# Fitting a minibinder to a bacterial GNAT acetyltransferase

The surface this binder covers, on a bacterial acetyltransferase of the GNAT family, consists of a helix bearing hydrophobic side chains and lysines, together with a neighbouring basic loop. The 64-residue minibinder meets it with three strands and an acidic loop. All structures here are predicted, and every binding outcome is computed from them rather than measured.

Target sequence: MAVLAFQTATDAELDTIQTFVDSLYEIQTSSGNGRADIRLTFKEFSAHPEKGQIVSFKFDDHLCGYAIVVFFWSNEYRGNVLEIDELFVKPEYRRKKIAKSFFDWLEEEHHSAGWALQVSPDNLTACKFYSKLGFKETPSNYLFKDSIDDDFQRTLTKE

Starting binder: MSREELEALADERAPYARYEAEEWPGGRYIVFFYEDEDDDEAAEASEFYDRADYEEFLELLRER

A model of the two together, with the target as the first chain:
Amino acid sequence: MAVLAFQTATDAELDTIQTFVDSLYEIQTSSGNGRADIRLTFKEFSAHPEKGQIVSFKFDDHLCGYAIVVFFWSNEYRGNVLEIDELFVKPEYRRKKIAKSFFDWLEEEHHSAGWALQVSPDNLTACKFYSKLGFKETPSNYLFKDSIDDDFQRTLTKE
Amino acid sequence: MSREELEALADERAPYARYEAEEWPGGRYIVFFYEDEDDDEAAEASEFYDRADYEEFLELLRER
Repeated sequence: MAVLAFQTATDAELDTIQTFVDSLYEIQTSSGNGRADIRLTFKEFSAHPEKGQIVSFKFDDHLCGYAIVVFFWSNEYRGNVLEIDELFVKPEYRRKKIAKSFFDWLEEEHHSAGWALQVSPDNLTACKFYSKLGFKETPSNYLFKDSIDDDFQRTLTKE
Repeated sequence: MSREELEALADERAPYARYEAEEWPGGRYIVFFYEDEDDDEAAEASEFYDRADYEEFLELLRER
């Protein structure tokens, strides 16, 4: 009988999870975030677990994917919103309902006022999947401004 | 698209277990293909901007 498990990532899993992070960013496009470092995220969430969680995905005890979920307070929704910041399932583990099961697990694991994520409009199959889960496009644009944190982050990763 | 191009695409897509055809805003016609009958995620998508191409493609799929 196949066993699918979702758990808070452990230190021992981080080297493998980093390979998943690298795969995710390779698929999506090159970006300034080619410096994504799961160990920095693990350190941050270990010190401040209210900020988010790294979730490991295991199928028959084999790591097959991960997610990064972040929590933020929303005045509009009068509660914490859970944002799926990163989500990756290894290609050979597709068709095992892992992503669907992950969203079911999130609802049981976390109390939230709602769920949020970003998806490229060109990723038709992902857009379709999220629409079936009840995600709807918002009228607002997502905007990002670079800051001096880039230099600070670069200093942290050079240790 | 030519009839020949639509037939080639239909032949390429015919082995999928099932499909769902949708009309999205902006005159976009998309057919989603699934590897298994109970998959939640589509494995492939074919997008059309011409309704005639979309309808002919669906007919070609039904023939296969």

The target helix presents L124, T125, K128, F129 and K132, and the basic loop presents R95 and K97. Below, residues numbered above 64 are the target's, and the others are the binder's. Each mutant is made from, and compared with, the best design so far, called the parent.

## 1. D39G

D39, in the binder's acidic loop, only grazes R95 and K97. With glycine here, predicted affinity decreases sharply, and the binder can no longer be placed reliably on the target. Such faint contacts hardly explain the loss, but glycine may loosen the loop while removing charge that complements the basic patch.

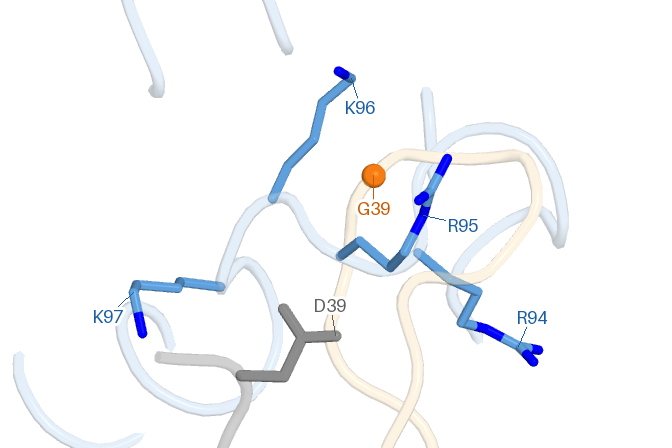
D39G overlaid on the parent's pose, with the old side chain in gray, the new residue in orange and target residues R94, R95, K96 and K97 in blue. These views use one predicted model apiece and draw its polar contacts as dashes; the description keeps to bonds found in a majority of the models.

## 2. A45Q

On the third strand, A45 rests against L124. The glutamine mutant is predicted to bind more weakly. Q45 still meets L124, and E20 gains a salt bridge to K132, but E47 loses its contact with L124. The longer, polar side chain probably fits less well where the sheet lies against this leucine.

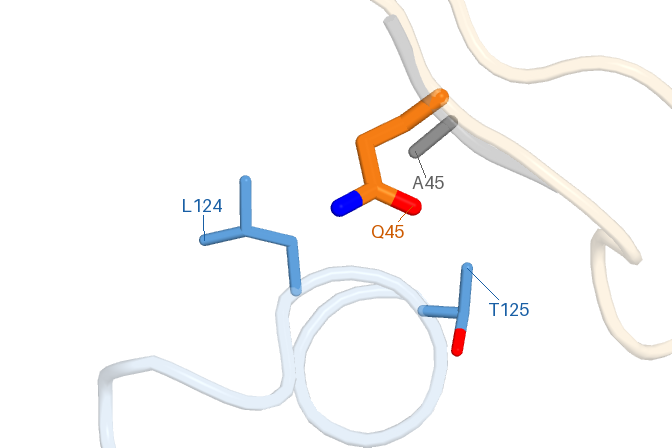
A45Q beside target residues L124 and T125.

## 3. E22D/A42P

E22, on the first strand, lies along K128 and forms a salt bridge with it, while loop residue A42 touches T125. Predicted affinity increases, and this mutant becomes the parent.

The shorter D22 keeps the salt bridge without the packing, and P42 reaches both T125 and K128. Elsewhere, E20 gains a salt bridge to K132 and F32 comes off T125. Proline may stiffen the loop while adding contact, though neither substitution is tested alone.

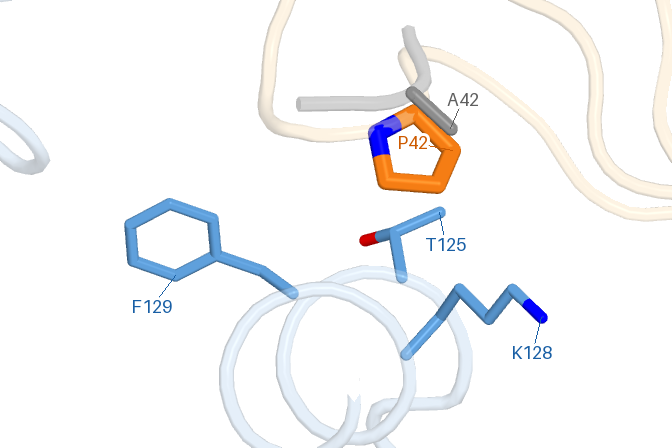
A42P with target residues T125, K128 and F129.

## 4. E20Y/D36Y

Tyrosines replace first-strand E20, which pairs with K128 and K132, and loop residue D36, which pairs with R95. The result is a large decrease in predicted affinity.

The rings lie against K128 and R95, respectively, but cannot form salt bridges. E35 also loses its bridge to R95, and D38 its backbone hydrogen bond to K97. New links from R28 to the P121 backbone and from D39 to R95 do not compensate. Packing seems a poor substitute for charge pairing at one or both sites.

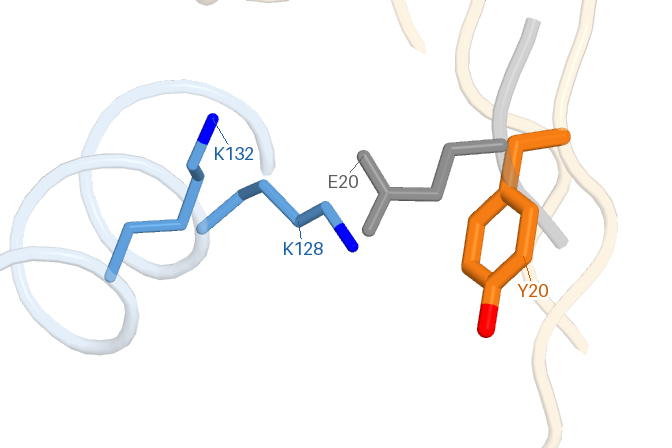
E20Y with target lysines K128 and K132.

## 5. I30V/F32E

These second-strand residues both contact L124, and F32 also leans on K128. The mutant is predicted to bind far more weakly, and its position on the target is uncertain. Valine shortens one hydrophobic contact and glutamate brings a charge next to the leucine; either could be responsible.

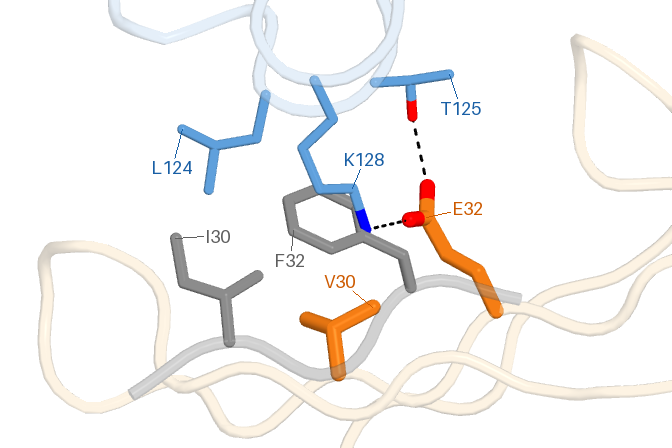
I30V/F32E near target residues L124, T125 and K128.

## 6. E41W/A43H

E41 sits in the loop against F129, and A43, on the third strand, just brushes T125. This pair is predicted to bind more tightly, and both substitutions are carried forward.

W41 spreads across A99, T125, A126 and F129 and hydrogen bonds to T125, whereas H43 stays peripheral. An indole offers a broad nonpolar face and a hydrogen-bond donor, which suits this patch. The contacts point to tryptophan, although its effect is not separated from that of histidine.

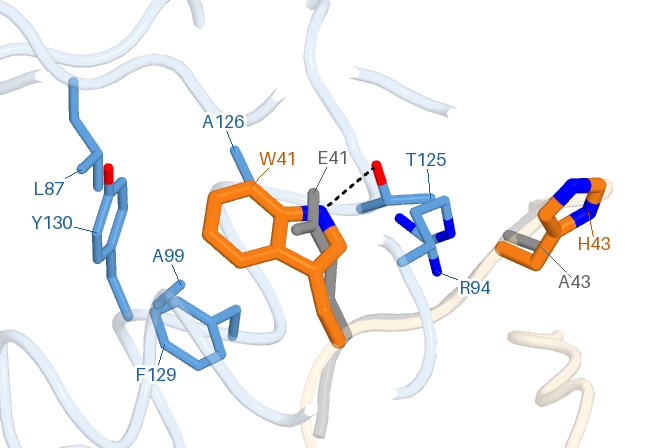
E41W/A43H among target residues L87, R94, A99, T125, A126, F129 and Y130.

## 7. D22E/E44R

D22, salt-bridged to K128, returns to glutamate, and third-strand E44, at the fringe of T125, becomes arginine. Predicted affinity decreases, so the parent stands. E22 keeps the bridge and regains packing against K128, and R44 remains marginal, so the contacts show no obvious defect. Reversing a charge near a basic surface may be costly, or aspartate may simply suit position 22 better.

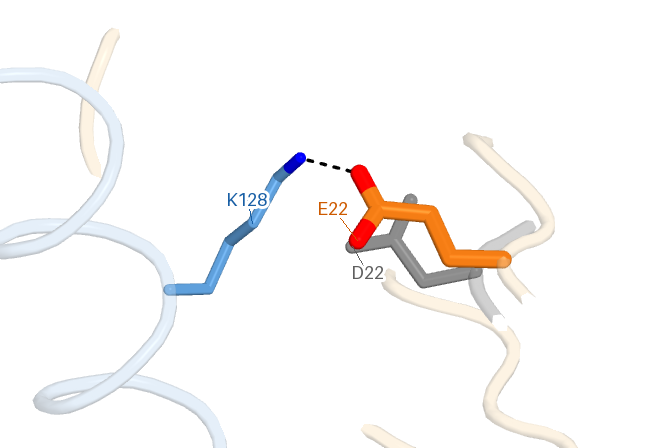
D22E next to target residue K128.

## 8. E20Y/I30L

In the parent, E20 bridges K128 and K132, and I30 sits against L124. Much weaker binding is predicted for the mutant, with no dependable model of the complex. Both mutants containing E20Y have now fared very poorly, which suggests that the carboxylate matters, although each carries another substitution that could contribute.

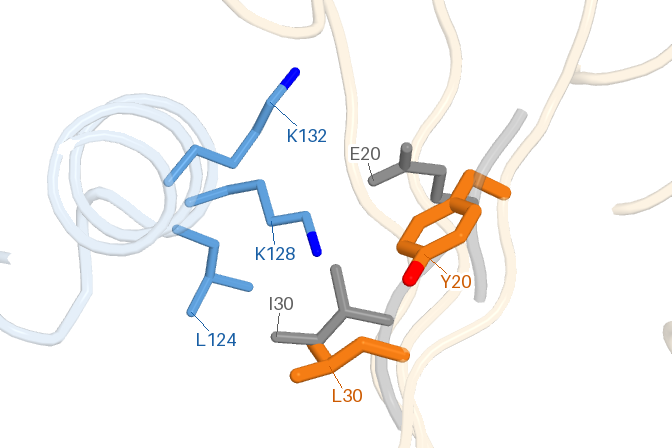
E20Y/I30L with target residues L124, K128 and K132.

## 9. Y34L

Y34, on the second strand, makes only glancing contact with K128 and K132. Leucine decreases predicted affinity. It stays near K132, but along the loop D36 loses its salt bridge to R95, and D40 loses its bridge to K97 and its packing against K100. The tyrosine may therefore act indirectly, by helping to position the acidic loop.

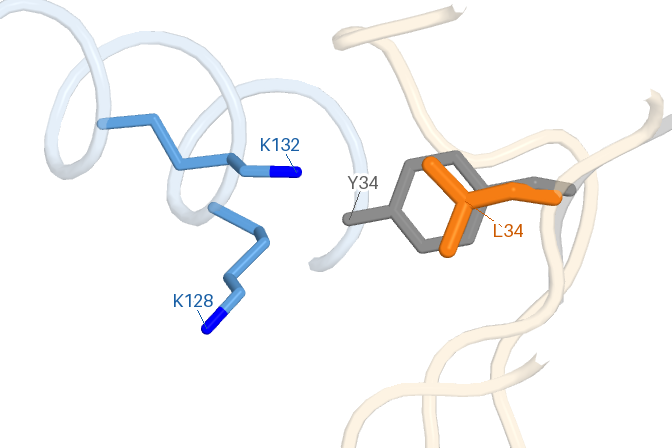
Y34L near target residues K128 and K132.

## 10. D39E/E44D

Both substitutions preserve charge at the rim, where D39 skims R95 and E44 skims T125. Predicted affinity is essentially unchanged, and the parent is retained. E39 lightly touches R95 and K97, and D44 remains at the edge of T125. Set beside D39G, this suggests that side-chain length matters less at position 39 than charge or backbone restraint.

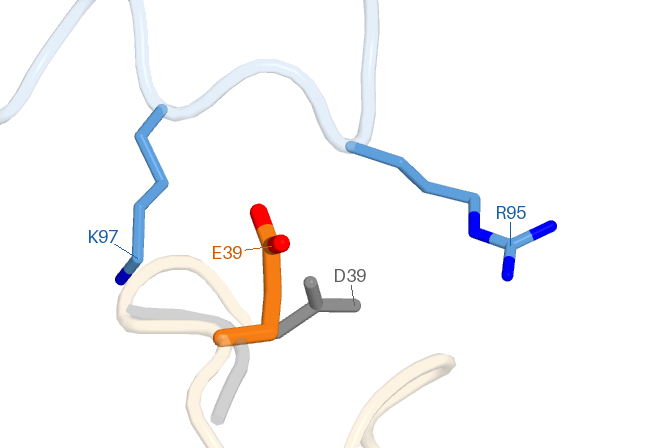
D39E with target residues R95 and K97.

## 11. F32Y/Y34Q

F32 lies across L124 and K128, with Y34 at the margin of K128 and K132. Here predicted affinity decreases steeply. Y32 keeps the same partners, but W24 separates from L124, and D40 from K97 and K100. The D40 losses echo Y34L and again suggest a supporting role for Y34, while the added hydroxyl at position 32 might disturb W24.

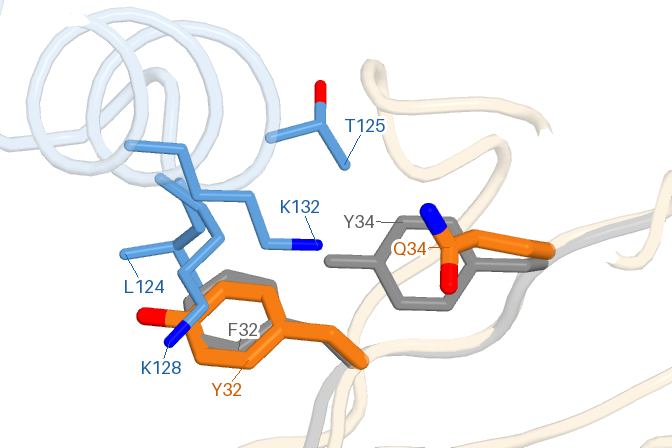
F32Y/Y34Q alongside target residues L124, T125, K128 and K132.

## 12. R28F/E35D

R28, on the second strand, hydrogen bonds to the backbone of P121, and loop residue E35 rests against R95. The mutant is predicted to bind much more weakly, and no trustworthy binding mode emerges. A phenylalanine side chain cannot donate that hydrogen bond, and aspartate may fall short of R95, but their contributions cannot be separated.

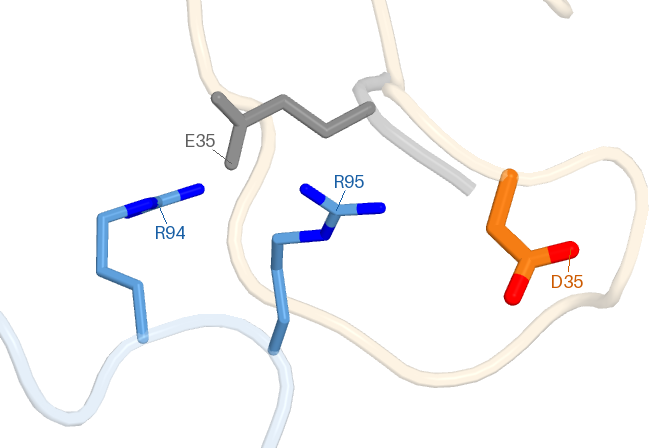
E35D overlaid on the parent's pose, with target residues R94 and R95.

## 13. F32S

Serine replaces the F32 ring that contacts L124 and K128. Predicted affinity increases, making this the new parent.

S32 still touches K128, and D22 and W24 now pack against that lysine too, although positions 30 and 32 both lose contact with L124. Removing the ring plausibly lets the sheet settle around K128. Unlike the glutamate tried with I30V, serine is small and brings no charge near the leucine.

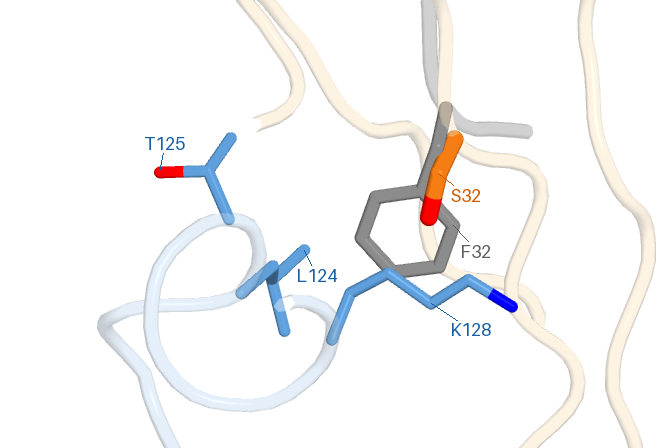
F32S with target residues L124, T125 and K128.

## 14. A8R/E44D

A8, in the binder's first helix, has no persistent target contact, and E44 scarcely reaches T125. The mutant is predicted to bind about as well as the parent and is not kept. R8 finds no steady partner and D44 stays marginal, which probably explains the indifference.

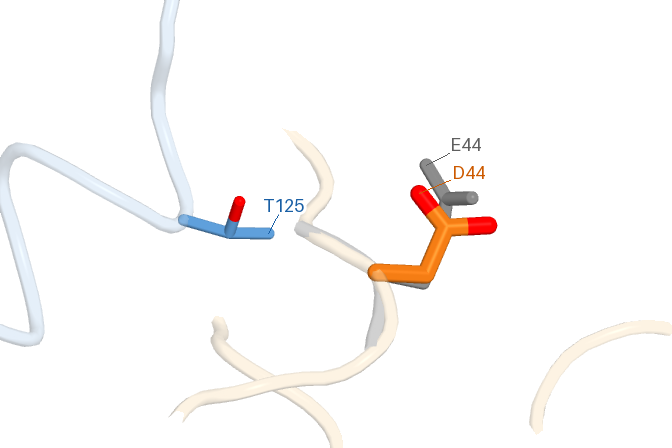
E44D beside target residue T125.

## 15. W41E/H43A

The starting residues return in place of W41, which covers A99, T125, A126 and F129, and H43, which brushes T125. This reversion decreases predicted affinity. E41 retains only the F129 contact, the hydrogen bond to T125 disappears, and a new salt bridge from D39 to R95 does not make up the difference. The W41/H43 pair thus still helps with serine at position 32, probably through the indole's coverage.

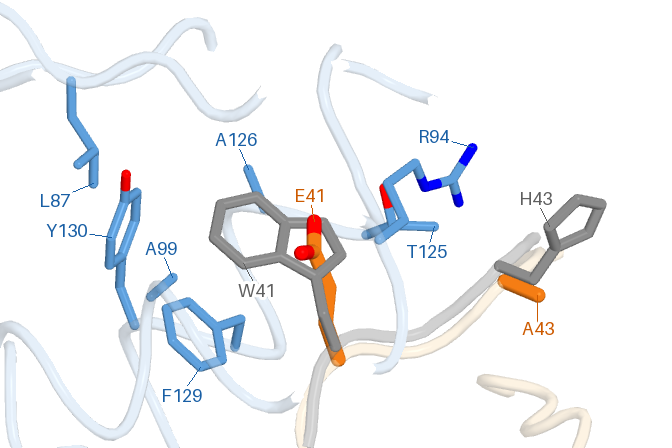
W41E/H43A among target residues L87, R94, A99, T125, A126, F129 and Y130.

## 16. E44D

E44, with its faint contact to T125, is now shortened on its own. Predicted affinity holds level, and the parent stays. D44 is just as peripheral, so either acid appears to serve.

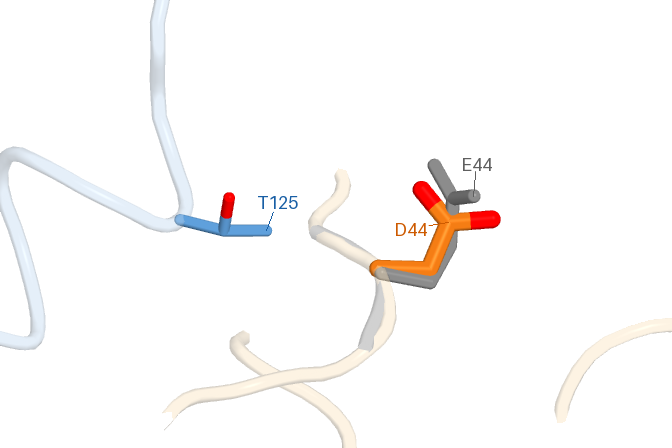
E44D and the nearby target residue T125.

## 17. H43F/E44L

Hydrophobic side chains replace H43 and E44, both on the outskirts of T125. There is no appreciable change in predicted affinity, and neither is adopted. F43 grazes R94 and T125, and L44 grazes T125, so they presumably bury too little surface to help.

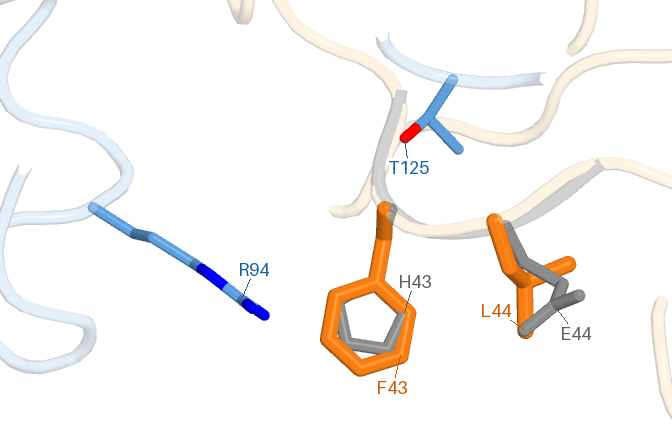
H43F/E44L near target residues R94 and T125.

## The resulting design

The best design is mutant 13, which carries E22D/F32S/E41W/A42P/A43H. It is predicted to bind far more tightly than the starting binder, and its interface is modelled with confidence.

Final binder: MSREELEALADERAPYARYEADEWPGGRYIVSFYEDEDDDWPHEASEFYDRADYEEFLELLRER

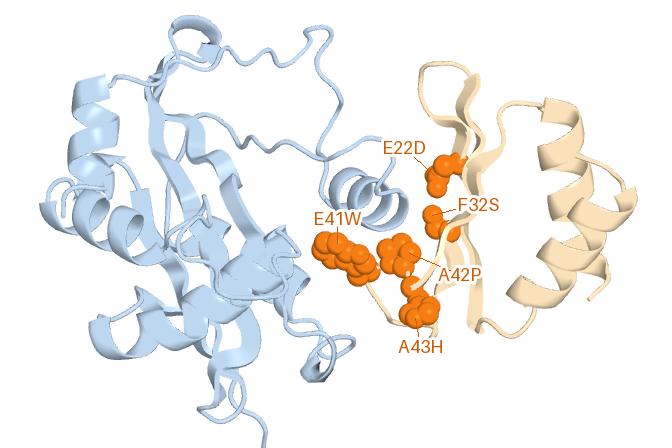
The final complex, with the target in pale blue, the binder in pale orange and the side chains that differ from the start as orange spheres.

## What this target wants from a binder

The predictions favor a large aromatic at binder position 41, where tryptophan covers the target's A99, T125, A126 and F129, with P42 alongside against T125 and K128. Both arrive in paired substitutions, so their individual roles are inferred. Around K128, the preference is for acids at positions 20 and 22 and a small, neutral residue at 32. W24 spans L124, C127 and K128, while E47 and a compact alanine at 45 also meet L124.

Opposite R95 and K97, the models favor an acidic loop, with salt bridges from E35, D36 and D40 and a backbone hydrogen bond from D38. Y34 appears to support that loop, and R28 supplies a hydrogen bond to the target backbone at P121.

The predictions argue against glycine at 39, leucine at 34 and glutamine at 45. Paired substitutions also caution against trading salt-bridging acids for tyrosine, putting glutamate or tyrosine at 32, placing arginine at 44, or combining R28F with E35D. Positions 8, 43 and 44 otherwise tolerate the changes tried, but make little or no contact with the target.